Designing an antibody against an archaeal heavy metal transporter

Target, an archaeal heavy metal transporter or one domain of it: MSVLELSYICIKSFILLIRMVKIEIKTKGMHCTSCEILVKDSLMEAGVDKVEASYKSGIISVDFDENKISKEDIIKIIKLEGYEIE

Starting antibody Fv, numbered sequentially along each chain: VH: EVQLEQSGAELMKPGASVKISCKATGYTFTHNEIEWIKQRPGHSLEWIGEIDLDDGDTYYNEKVKGKVTFTADASSNTAYMQLSSLTSEDSAVYYCARMDEYGTYWGQGTTLTVSS VL: DIELTQSPATLSVTPGDSVSLSCRASQSVRFLFHWYQQKSHESPRLLIKYANQLDSGIPSRFSGSGSGTDFTLSINSVETEDFGVYFCQQFLRPPTTFGGGTKLDIK

All structures and changes in binding here come from computation, not experiment.

Q: Trial 1 applies heavy-chain D52Q and light-chain R30L and L92S to the starting design, our first reference. How does it fare?

A: It ranks lower. In the reference, Asp52 in CDR-H2 forms a salt bridge with target Lys56, Arg30 in CDR-L1 forms one with target Glu81, and both Arg30 and Leu92 lie against target Leu38. The variant has no reliable pose, plausibly because two charge pairs disappear at once.

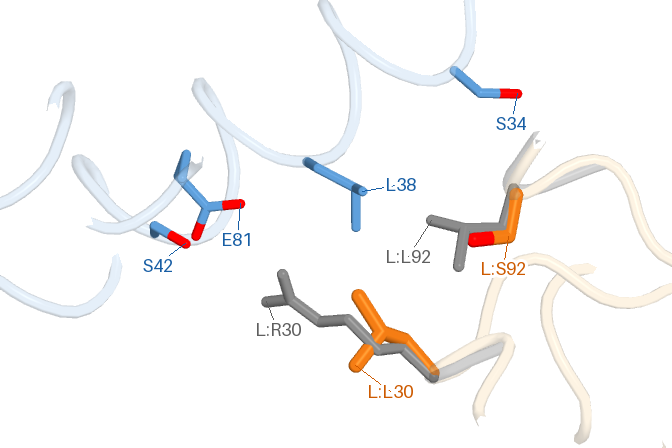
Light-chain L92S and R30L on the reference pose near target Leu38 and Glu81, with old side chains gray, new ones orange and target residues blue. Dashes in these pictures mark polar contacts in a single prediction; a bond that most other predictions lack is treated as absent in the text.

Q: What happens in trial 2, with heavy-chain H31T and light-chain R30V and L92I?

A: The variant ranks lower and cannot be placed with confidence. His31 in CDR-H1 normally hydrogen-bonds to target Glu36 and rests on Thr33 and Tyr55. Threonine may be too short for that job, and valine cannot replace Arg30's charge.

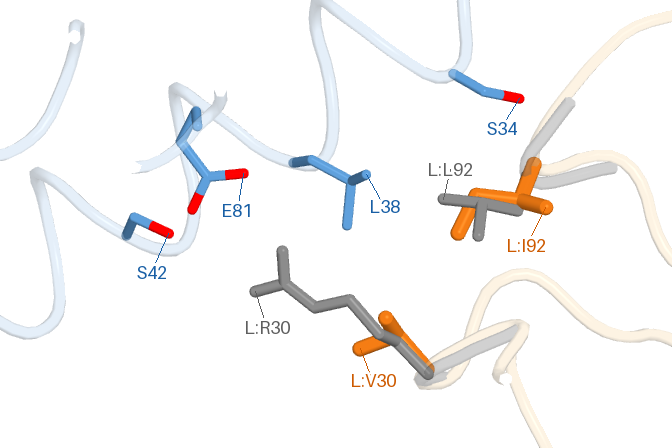
Light-chain L92I and R30V on the reference pose near target Leu38 and Glu81.

Q: Trial 3 brings in two tyrosines, heavy-chain D55Y and light-chain R30Y. What is the result?

A: A lower rank, with an uncertain pose. Asp55 is another partner of target Lys56, and Arg30 pairs with target Glu81. Tyrosine can hydrogen-bond but is neutral, so it probably substitutes poorly for these salt bridges.

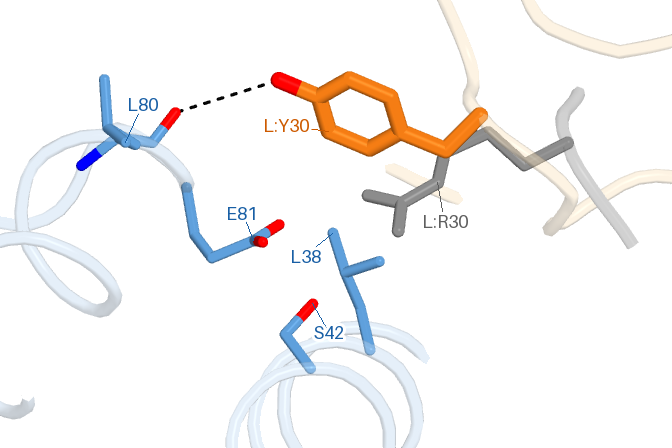
Light-chain R30Y near target Leu38 and Glu81.

Q: Where do heavy-chain F29Y and T30K, neighbors in CDR-H1, leave the design in trial 4?

A: It ranks far higher and becomes the reference. Neither old residue touches the target consistently. Now Tyr29 hydrogen-bonds to target Glu52, while Lys30 forms salt bridges with target Glu36 and Glu52 and a hydrogen bond to the Ala53 backbone. Heavy-chain His31 also settles against Glu36. Engaging this acidic patch seems to outweigh both the nearby like charge of target Lys40 and light-chain Leu92's loosened contact with Leu38.

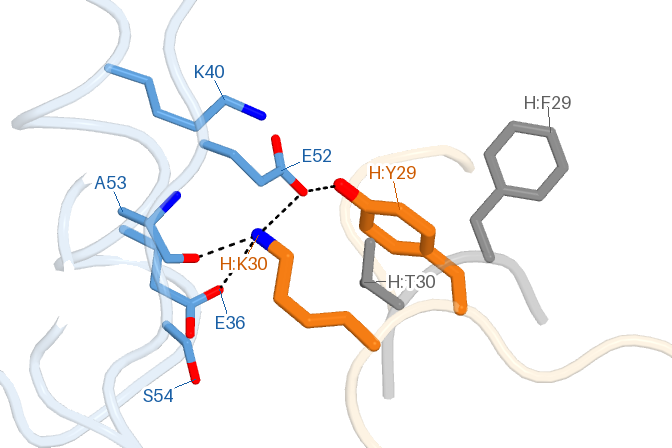
Heavy-chain T30K and F29Y near target Glu36, Lys40, Glu52 and Ala53.

Q: How do heavy-chain H31F and E101I with light-chain L92H compare in trial 5?

A: They rank far lower, and no dependable pose emerges. Phenylalanine keeps a ring but cannot make His31's hydrogen bond to target Glu36. Isoleucine cannot make the salt bridge from Glu101 in CDR-H3 to target Lys40. These losses likely matter more than replacing Leu92, which only grazes the target.

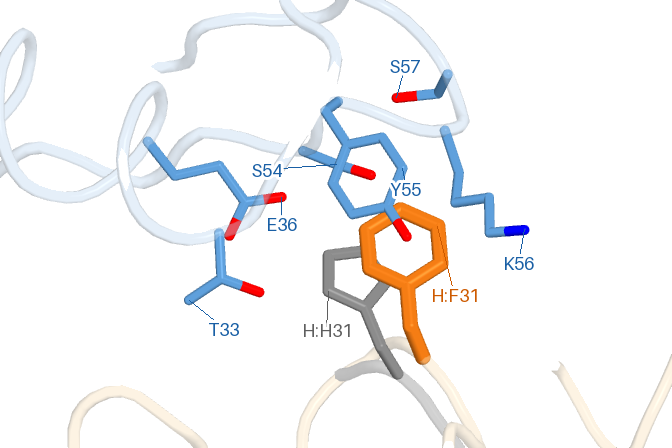
Heavy-chain H31F on the reference pose near target Glu36, Tyr55 and Lys56.

Q: Trial 6 combines heavy-chain E33L, L53I and M99R with light-chain R93Q. What follows?

A: The design ranks higher, and all four mutations carry forward. Leu33 gives up Glu33's hydrogen bond to target Tyr55 and only brushes Thr33 and Tyr55. Arg99 gains a faint touch on target Thr33 and Ser34, while positions 53 and 93 have no lasting contact before or after. The contacts do not explain the gain.

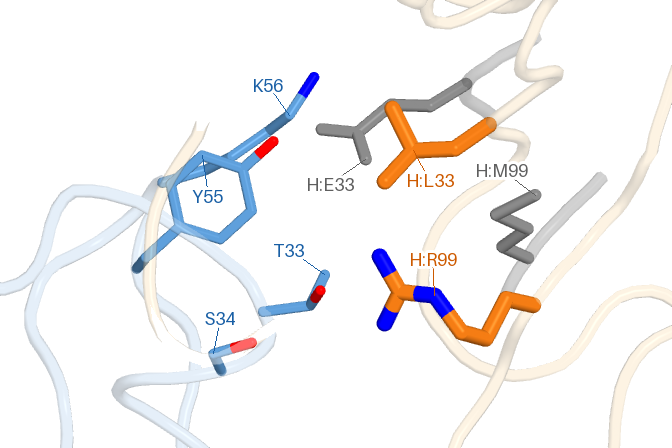
Heavy-chain E33L and M99R near target Thr33, Ser34 and Tyr55.

Q: What comes of heavy-chain D52N with light-chain F31Y, L32V and F91I in trial 7?

A: The variant ranks far lower and lacks a trustworthy pose. In the reference, light-chain Phe31 and Leu32 cover target Ile37 and Leu38, a hydrophobic patch on a helix, and Phe91 makes a backbone hydrogen bond with target Ser34. Disturbing this fit while removing Asp52's charge may be too much, even with similar side chains.

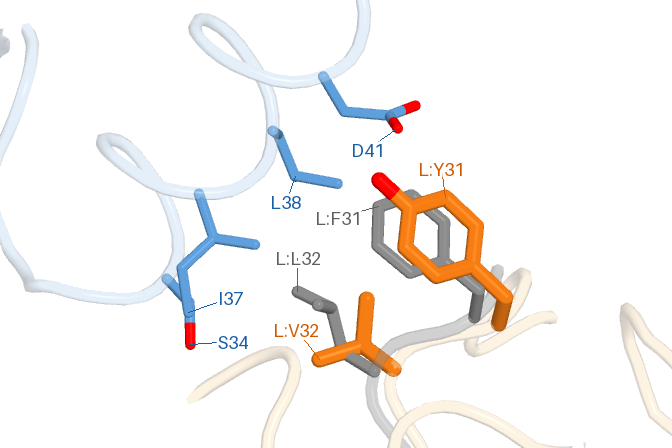
Light-chain F31Y and L32V on the reference pose near target Ile37 and Leu38.

Q: Trial 8 pairs heavy-chain D52N with light-chain F31L. Where does it land?

A: It ranks far lower, again with no clear pose. Asparagine keeps aspartate's shape without the charge that attracts target Lys56. Leucine stays hydrophobic but lacks the broad ring that spans target Ile37, Leu38 and Asp41. Either loss could be responsible.

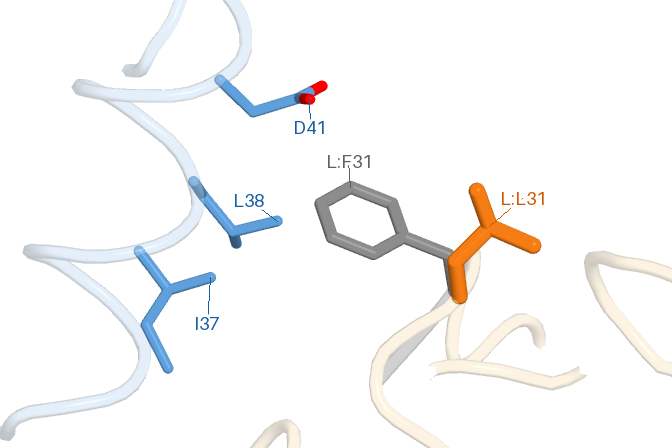
Light-chain F31L on the reference pose near target Ile37, Leu38 and Asp41.

Q: What do heavy-chain D57E and G103S and light-chain P94F do in trial 9?

A: Together they rank higher, making a new reference. Glu57 preserves the salt bridge that Asp57 makes with target Lys56, and Ser103, like the glycine, has no steady contact. Phe94 in CDR-L3 reaches target Cys32, which proline does not. This added nonpolar contact is a plausible cause, though it is not tested alone.

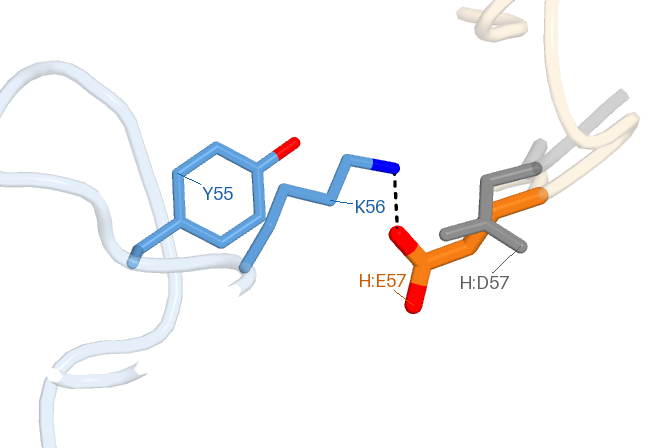
Heavy-chain D57E near target Tyr55 and Lys56.

Q: How does trial 10 turn out, with heavy-chain D52T and light-chain F31D and L32R?

A: It ranks far lower, and its pose is unresolved. Two charged side chains replace the hydrophobic pair over target Ile37 and Leu38, where shedding water would be costly, and Asp31 could also repel target Asp41. Threonine meanwhile removes a charged partner of target Lys56.

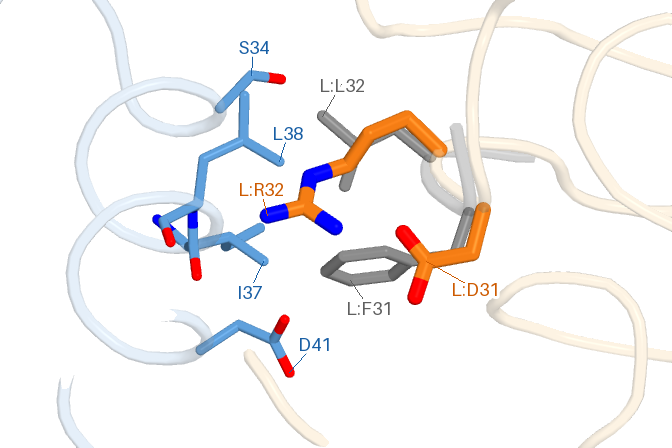
Light-chain L32R and F31D on the reference pose near target Ile37, Leu38 and Asp41.

Q: Trial 11 makes heavy-chain D52P and light-chain Y50I and L92A. What is the effect?

A: The rank is far lower. None of the new residues holds a contact, so Tyr50's packing on target Ile37 is gone along with Asp52's salt bridge. Heavy-chain Asp55 and Glu57 lose their bridges to target Lys56 too, perhaps because proline reshapes CDR-H2. New heavy-chain contacts apparently cannot compensate: backbone hydrogen bonds linking Asp55 to target Lys56 and Tyr59 to target His31, and Tyr102 against Ile37.

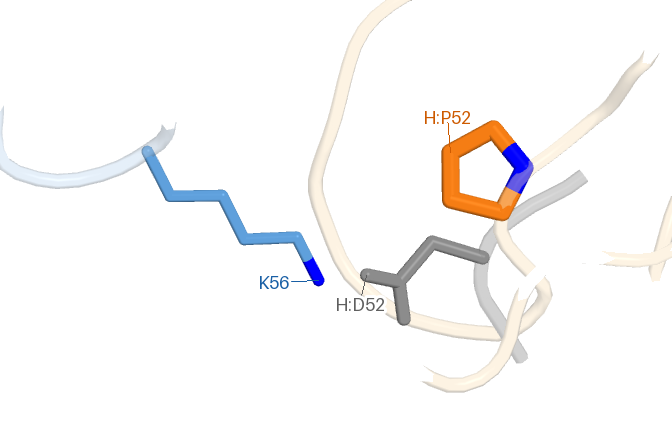
Heavy-chain D52P near target Lys56.

Q: And heavy-chain E50W with light-chain L92F, in trial 12?

A: This pair ranks lower. Trp50 only skims target Tyr55, as Glu50 does. Phe92 sits more firmly on target Leu38 than leucine, and heavy-chain Glu57 gains a hydrogen bond to Tyr55. The contacts leave the drop unexplained, a reminder that more contact need not improve a design.

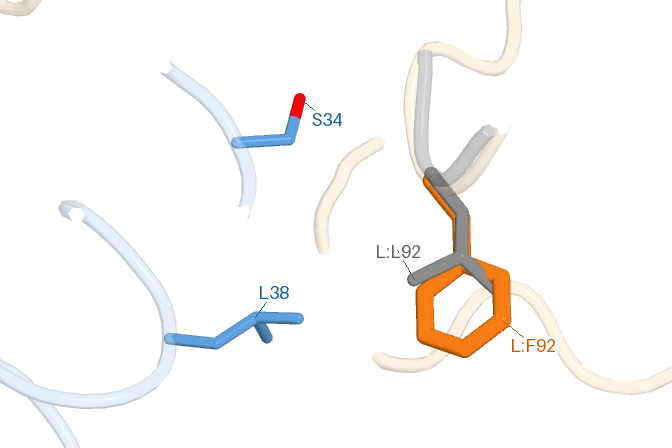
Light-chain L92F near target Ser34 and Leu38.

Q: Trial 13 tests heavy-chain Y29H with light-chain R30K and F91Q. How does it rank?

A: Lower than the reference. Light-chain Lys30 keeps the positive charge yet loses the bridge to target Glu81 and most of the contact with Leu38, suggesting that arginine's reach and flat tip matter. Gln91 retains the backbone bond with target Ser34. In the heavy chain, His29 loses Tyr29's now slight contact with target Lys40 and Glu52, and His31 comes off Thr33.

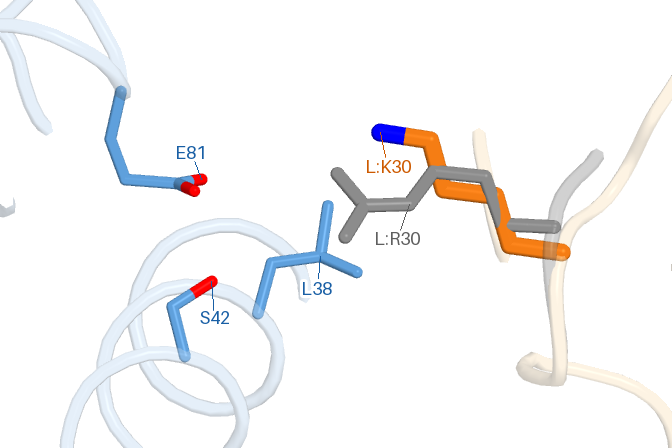
Light-chain R30K near target Leu38 and Glu81.

Q: What results from heavy-chain Y29N and D52S with light-chain R30Q and F91W in trial 14?

A: The design ranks far lower, and its pose shifts. Ser52 and Gln30 lose the bridges to target Lys56 and Glu81, and Asn29 makes no stable contact. Trp91 trades the backbone bond for packing on target Thr33, Ser34 and Ile37. Its bulk may help displace the antibody, as heavy-chain His31 leaves Thr33 and light-chain Tyr50 leaves Ile37.

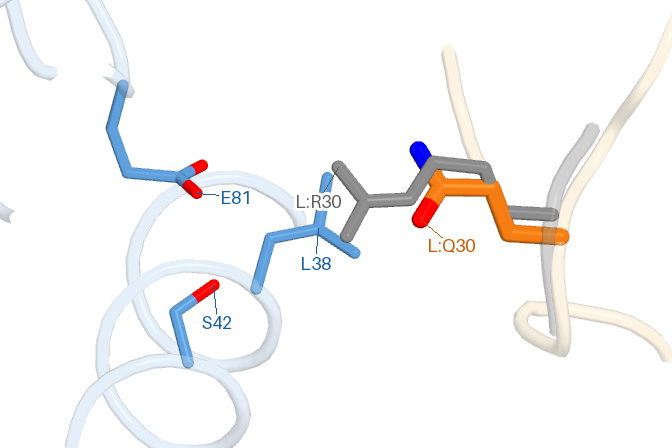
Light-chain R30Q near target Leu38 and Glu81.

Q: In trial 15, what do light-chain Y50L and F91S bring?

A: They rank lower, although Leu50 in CDR-L2 still meets target Ile37 and Ser91 keeps the backbone bond with target Ser34. The contacts offer no clear reason. The two aromatic rings may fill space or support the loops better than smaller side chains.

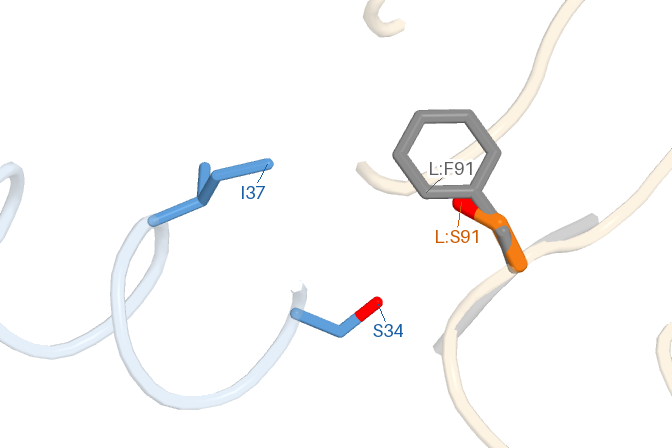
Light-chain F91S near target Ser34 and Ile37.

The best design is the trial 9 reference, which ranks far higher than the start and has a confidently predicted interface. It carries heavy-chain F29Y, T30K, E33L, L53I, D57E, M99R and G103S, and light-chain R93Q and P94F.

Its sequence: VH: EVQLEQSGAELMKPGASVKISCKATGYTYKHNLIEWIKQRPGHSLEWIGEIDIDDGETYYNEKVKGKVTFTADASSNTAYMQLSSLTSEDSAVYYCARRDEYSTYWGQGTTLTVSS VL: DIELTQSPATLSVTPGDSVSLSCRASQSVRFLFHWYQQKSHESPRLLIKYANQLDSGIPSRFSGSGSGTDFTLSINSVETEDFGVYFCQQFLQFPTTFGGGTKLDIK

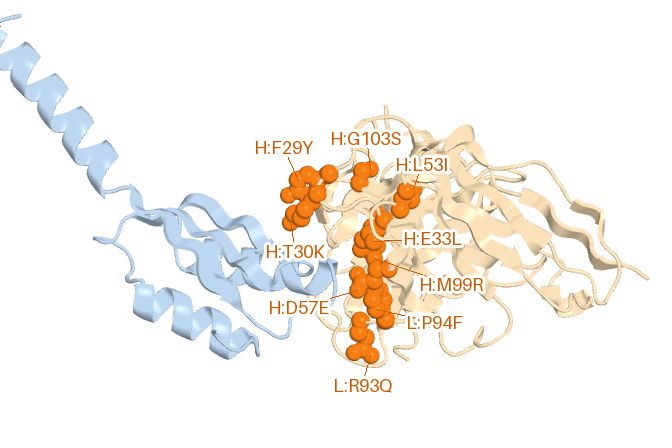
The final complex, with the target pale blue, the antibody pale orange and side chains that differ from the start as orange spheres.

The predictions favor a binder that covers the target's hydrophobic helix patch and matches the charges around it. In the heavy chain, that means lysine at 30 for target Glu36 and Glu52, histidine at 31 to bond with Glu36 and rest on Thr33 and Tyr55, acidic residues at 52, 55 and 57 around Lys56, and glutamate at 101 for Lys40. In the light chain, it means Phe31, Leu32 and Tyr50 over the patch formed by target Ile37 and Leu38, arginine at 30 for Glu81, Phe91 with its backbone bond to Ser34, and Phe94 against Cys32.

Because every trial changes several residues, these preferences are inferences. Still, every variant that replaces heavy-chain Asp52, light-chain Arg30 or light-chain Phe31 ranks lower, even with a close chemical relative. The predictions argue against neutralizing the salt bridges, putting charges on the hydrophobic patch or shrinking the aromatic side chains beside it. They favor keeping those contacts and adding new ones from positions that do not yet reach the target.